# An antibody Fv against a DUF2087 domain-containing protein

Target, from Ignavibacteriota: MHDPSIPFELRRLLDTDGRIEYYPKKKKHLRPFIWRYLHSKIEEAVEYSESELNAIIRTWIAYDDYVTLRRDLFDHAYIDRAIDGSKYWKIAKSDSVL

Starting Fv: VH: DVQLQESGPSLVKPSQTLSLTCSVTGDSRKSGFWSWIRKFPGNRLEYMGYVASLGITNYNPSLKSRISITRDTSKNQYYLDLNSVTTEDTATYYCANLSGNYWGQGTLVTVSA VL: DIVLTQSPATLSVTPGNSVSLSCRASQSVDRNLHWYQQKSHESPRLLIKYASTLESGIPSRFRGRGRGTRFRLSINSVETEDFGMYFCQQDYNNHHTFGGGTKLEIK

The site spans target residues 40 to 60, plus Tyr66: a loop from Ile42 to Ser49 and the helical stretches on either side. Antibody numbering is sequential along each chain. All structures and binding outcomes here are computed, not measured.

## The heavy-chain face

The first mutant changes heavy-chain phenylalanine 33 to tyrosine, where the ring rests on target Tyr48, Glu52, Ala55 and Ile56. It is worth a look, because it greatly impairs predicted binding. No reliable pose emerges, which suggests the patch cannot accommodate an added hydroxyl.

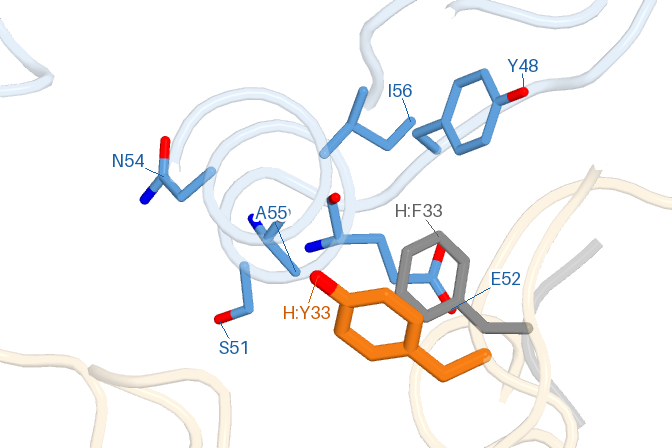
Heavy-chain phenylalanine 33 to tyrosine, overlaid on the earlier pose, with the old side chain gray, the new one orange, and target residues including Tyr48 and Ile56 blue. Each close-up shows one of several predicted models, with close polar atoms joined by dashes; the text goes by what most predictions agree on, which may be fewer bonds.

Next come heavy-chain tyrosine 50 to lysine and serine 53 to tyrosine. The tyrosine grazes target Ala55, and the serine hydrogen-bonds to target Glu43. From what the model says, the pair likely diminishes binding sharply. The complex cannot be placed with confidence, and either replacement could be responsible.

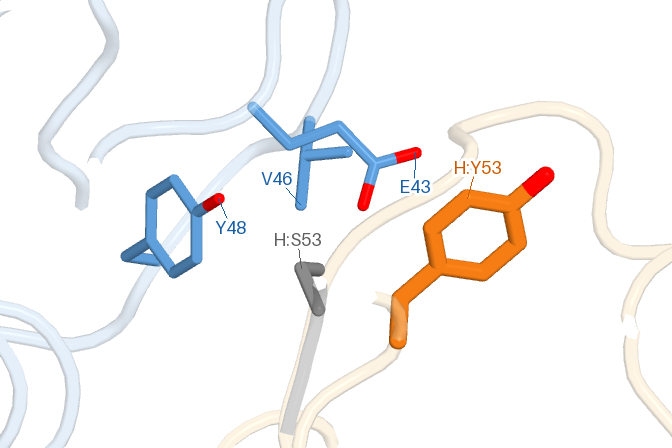
Heavy-chain serine 53 to tyrosine, overlaid on the earlier pose near target Glu43, Val46 and Tyr48.

Heavy-chain arginine 29 to serine is paired with glycine 32 to serine. The arginine shares a backbone hydrogen bond with target Glu47, while the glycine skims target Val46 and Tyr48. The pair is expected to strengthen the complex, and becomes the running best.

Heavy-chain Ser32 packs against target Val46 and Tyr48 and hydrogen-bonds to Glu43, while heavy-chain Ser29 makes little contact. Heavy-chain Lys30 gains a salt bridge to target Glu47, though heavy-chain Ser31 loses its bond to target Glu52. The loop seems to settle more snugly, but neither replacement can be credited alone.

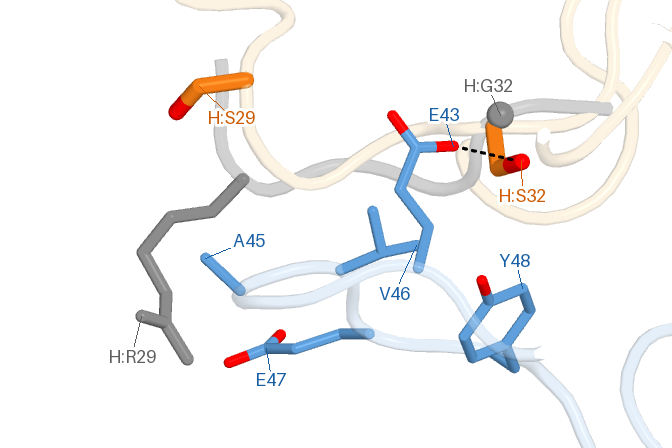
Heavy-chain arginine 29 to serine and glycine 32 to serine, beside target Glu43, Val46, Glu47 and Tyr48.

## Both chains along the loop and helix

Heavy-chain serine 32 to arginine alters those new loop contacts. It comes with light-chain asparagine 94 to leucine, where the asparagine hydrogen-bonds to target Thr59 and the Ala55 backbone. In the model, this mutant seems to bind far less strongly than the running best. The arginine reaches target Glu47 and Glu52, and the leucine lies on Ala55 and Ile56. However, the pose shifts and heavy-chain Lys30 loses its hold on target Glu47, which may outweigh the new packing.

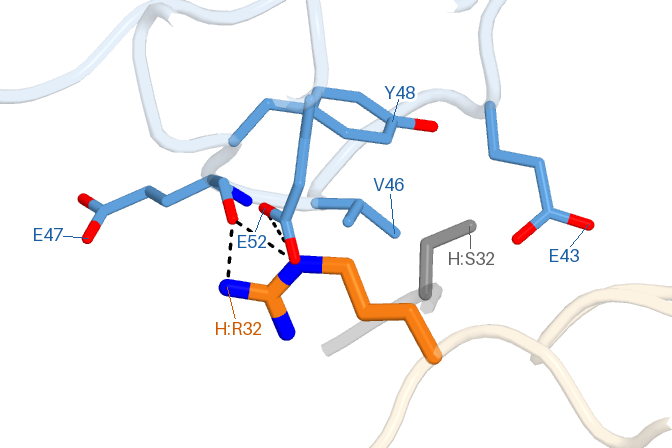
Heavy-chain serine 32 to arginine, among target Val46, Glu47, Tyr48 and Glu52.

Another mutant combines heavy-chain leucine 54 to isoleucine with light-chain aspartate 91 to asparagine. The leucine leans on target Lys41 and Glu43, and the aspartate hydrogen-bonds to target Ser51. Here's what the pair does: it lowers predicted affinity steeply. Without a dependable pose, the effects of altered branching and lost charge cannot be separated.

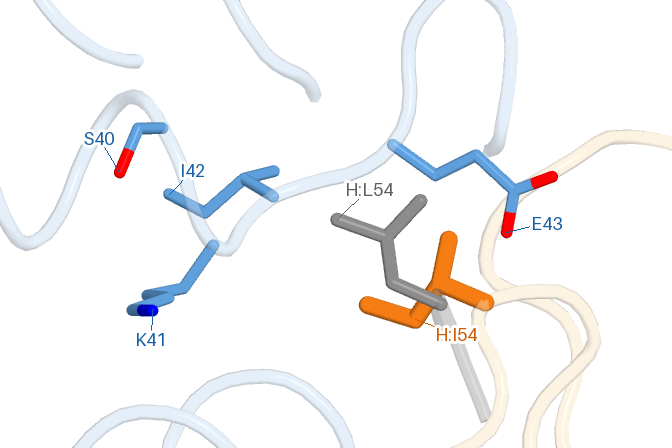
Heavy-chain leucine 54 to isoleucine, overlaid on the earlier pose near target Lys41 and Glu43.

Heavy-chain phenylalanine 33 to glutamine removes the ring from the target's Tyr48 and Ile56 patch, while light-chain asparagine 32 to proline replaces a hydrogen-bond partner of target Ser51. Once both are made, the binder is predicted to grip far more loosely than the running best. No convincing pose results. Lost ring packing and a proline-constrained loop are both plausible causes.

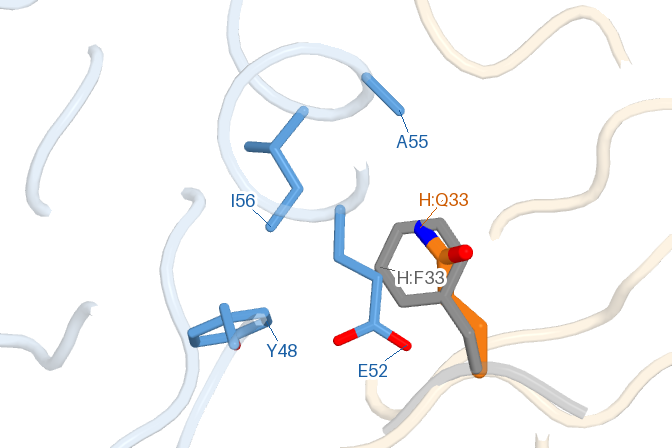
Heavy-chain phenylalanine 33 to glutamine, overlaid on the earlier pose near target Tyr48, Glu52, Ala55 and Ile56.

The same two contacts are tested by heavy-chain phenylalanine 33 to tryptophan and light-chain asparagine 32 to serine. This mutant merits a look because it severely impairs modelled binding. Tryptophan keeps the ring's partners, but the serine hardly reaches target Ser51, and heavy-chain Ser99 stops packing on target Glu52. Crowding, the lost hydrogen bond or both may be to blame.

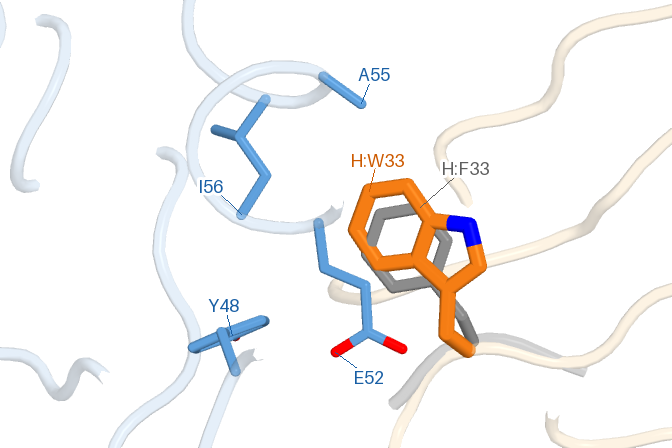
Heavy-chain phenylalanine 33 to tryptophan, against target Tyr48, Glu52, Ala55 and Ile56.

Light-chain aspartate 91 to threonine changes only the residue that packs on and hydrogen-bonds to target Ser51. According to the model, it likely diminishes binding greatly. The pose becomes uncertain, perhaps because a short, neutral side chain cannot stand in for a carboxylate, a strong hydrogen-bond acceptor.

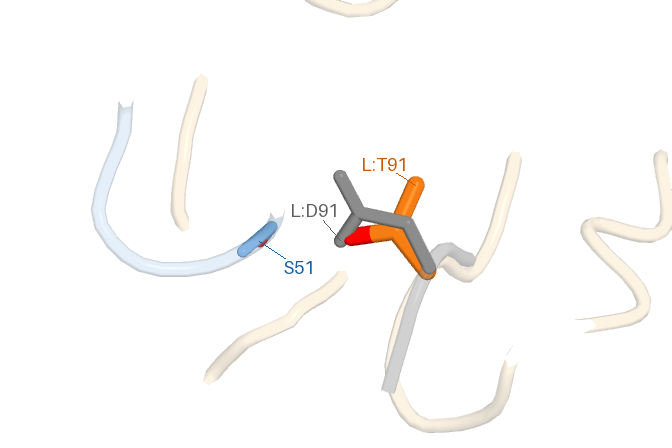
Light-chain aspartate 91 to threonine, overlaid on the earlier pose beside target Ser51.

## The CDR-H1 edge and target Ser51

Heavy-chain serine 31 to lysine replaces a residue that now only brushes target Val46. Note that it is expected to strengthen the complex, so it carries forward into the running best. The lysine also only brushes that valine, so contacts do not explain the gain. Its positive charge may suit the target's nearby glutamates.

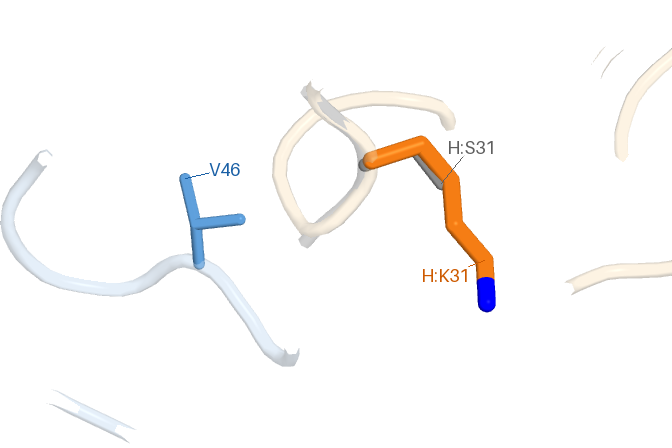
Heavy-chain serine 31 to lysine, near target Val46.

Light-chain asparagine 32 to glutamine lengthens an amide that hydrogen-bonds to target Ser51. This mutant seems, by prediction, to bind about as strongly as the running best, and is not kept. Glutamine retains the bond and adds one to target Asn54. Preserving the original bond may matter more than adding others.

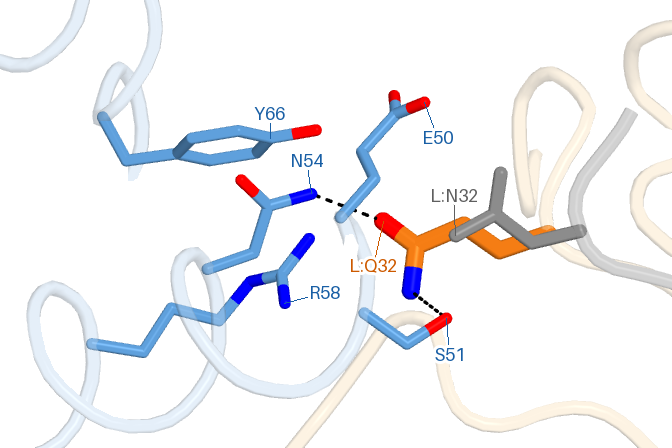
Light-chain asparagine 32 to glutamine, near target Ser51 and Asn54.

Light-chain aspartate 91 to tyrosine puts a ring where the carboxylate meets target Ser51. Here is its effect: predicted affinity drops sharply. No trustworthy pose is found. As with threonine, the missing carboxylate is a likely reason, and bulk may add to it.

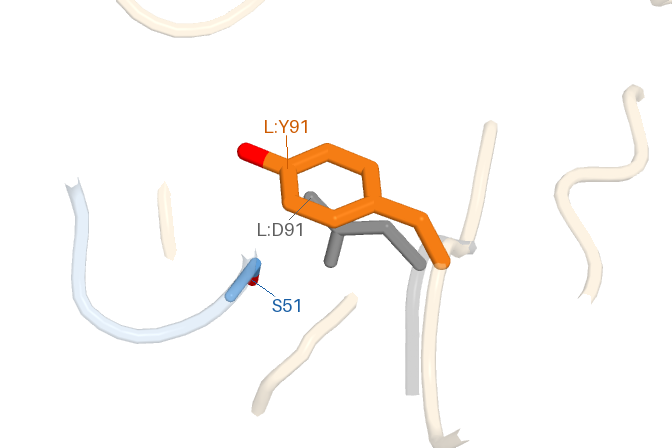
Light-chain aspartate 91 to tyrosine, overlaid on the earlier pose beside target Ser51.

Light-chain aspartate 91 to serine shortens that same partner of target Ser51. It accompanies heavy-chain serine 29 to phenylalanine, at a position skimming target Ala45 and Val46. With both made, the binder is expected to grip much more loosely than the running best. The phenylalanine finds no real packing, and light-chain Ser91 and Asn32 both fail to hydrogen-bond to target Ser51. Heavy-chain Ser32 also loses its packing. The result fits a need for the aspartate, though it does not isolate it.

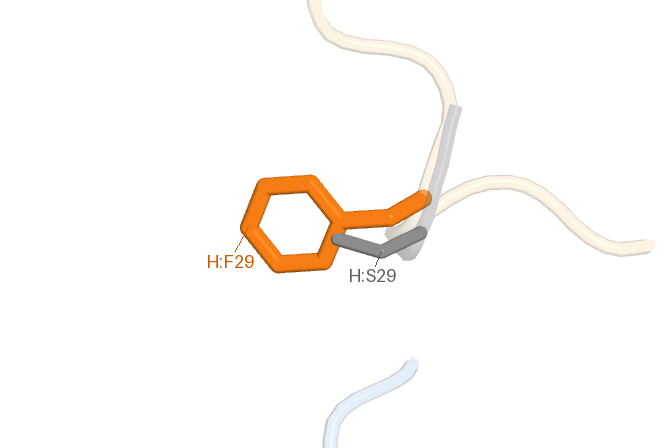
Heavy-chain serine 29 to phenylalanine, with no target residue close enough to draw.

## Around target Glu52

Heavy-chain serine 99 to aspartate changes a CDR-H3 residue that packs on and hydrogen-bonds to target Glu52. It deserves a look because it impairs predicted binding. The aspartate touches target Ser49 and Glu52 but loses the hydrogen bond, and the adjacent negative charges probably repel.

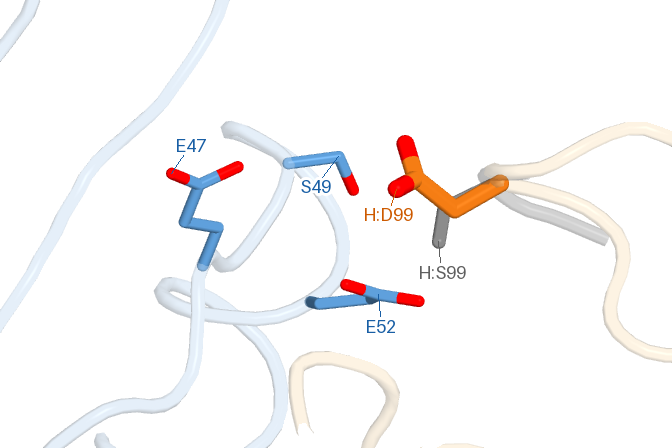
Heavy-chain serine 99 to aspartate, near target Glu47, Ser49 and Glu52.

Heavy-chain serine 99 to asparagine offers target Glu52 a neutral partner instead. Going by the model, it too likely diminishes binding. It keeps the bond to target Glu52 and adds one to the Glu47 backbone, so the contacts do not account for the loss. Charge cannot explain both mutants, and the position may simply favor a smaller side chain.

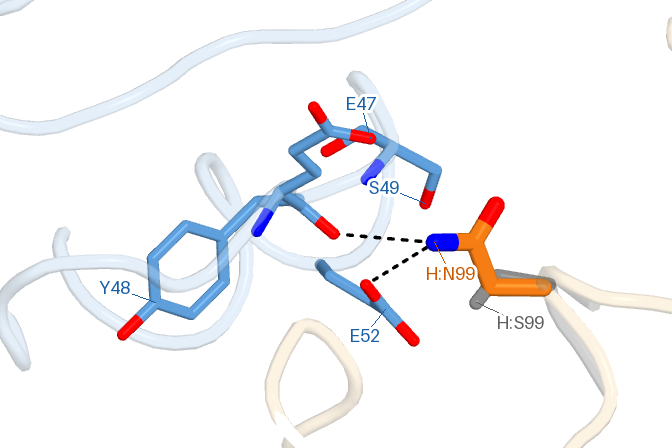
Heavy-chain serine 99 to asparagine, near target Glu47, Tyr48, Ser49 and Glu52.

Heavy-chain phenylalanine 33 to arginine replaces the ring beside target Glu52 and Ile56, and heavy-chain isoleucine 56 to leucine alters a contact with target Trp60. The pair is expected to weaken the complex greatly. No clear pose forms. Arginine probably suits this largely nonpolar patch poorly despite the glutamate, but the leucine may contribute.

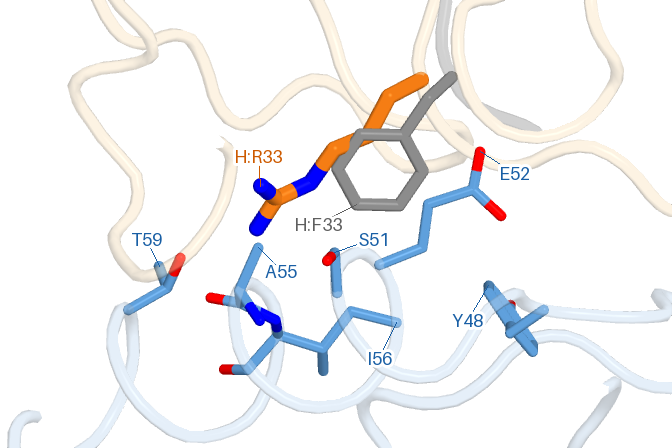
Heavy-chain phenylalanine 33 to arginine, overlaid on the earlier pose near target Tyr48, Glu52, Ala55 and Ile56.

Heavy-chain phenylalanine 33 to histidine changes that ring again, together with heavy-chain serine 53 to histidine, where the serine hydrogen-bonds to target Glu43 and Tyr48. It seems from the model that this mutant binds far less strongly than the running best. Heavy-chain His33 packs only on target Glu52 and Ile56, and heavy-chain His53 bonds only to target Glu43. Both give up target Tyr48, which may explain the drop.

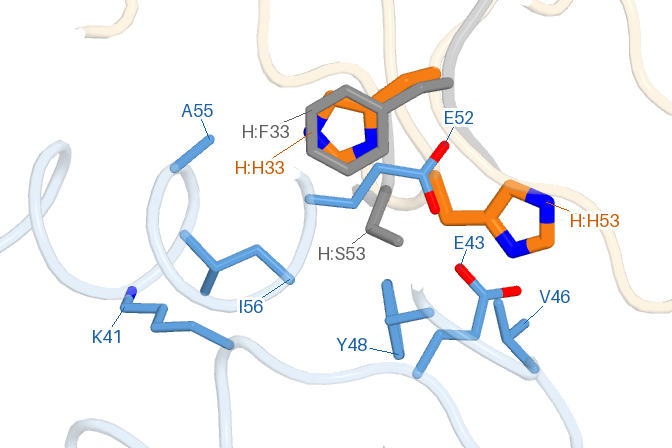
Heavy-chain phenylalanine 33 to histidine and serine 53 to histidine, near target Glu43, Tyr48, Glu52 and Ile56.

## The whole interface

The best design carries three heavy-chain replacements: arginine 29 to serine, serine 31 to lysine and glycine 32 to serine. It is predicted to bind far better than the start, with a confidently modelled interface.

Final Fv: VH: DVQLQESGPSLVKPSQTLSLTCSVTGDSSKKSFWSWIRKFPGNRLEYMGYVASLGITNYNPSLKSRISITRDTSKNQYYLDLNSVTTEDTATYYCANLSGNYWGQGTLVTVSA VL: DIVLTQSPATLSVTPGNSVSLSCRASQSVDRNLHWYQQKSHESPRLLIKYASTLESGIPSRFRGRGRGTRFRLSINSVETEDFGMYFCQQDYNNHHTFGGGTKLEIK

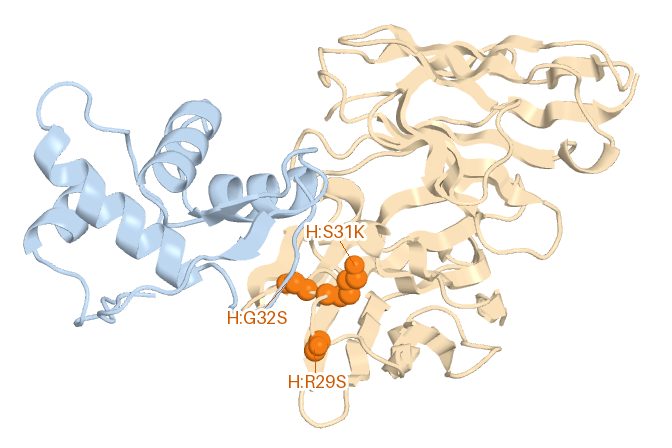
The final complex, with the target pale blue, the binder pale orange and side chains that differ from the start as orange spheres.

The predictions favor phenylalanine at heavy-chain 33, over target Tyr48, Glu52, Ala55 and Ile56, and aspartate at light-chain 91, facing target Ser51. Every mutant altering either fares far worse, though many carry a second replacement. Target Ser51 also takes an amide at light-chain 32, either asparagine or glutamine, and target Glu52 prefers a small hydroxyl at heavy-chain 99.

Along the target's acidic loop, the favored heavy-chain arrangement has serines at 29, 32 and 53 and lysines at 30 and 31, with Lys30 bridging to target Glu47. Heavy-chain Leu54 and Ile56 cover target Lys41 and Trp60, and light-chain Asn94 bonds to the target helix. The predictions argue against even an extra hydroxyl on the central ring, losing the carboxylate at target Ser51, or placing a larger or acidic side chain at heavy-chain 99.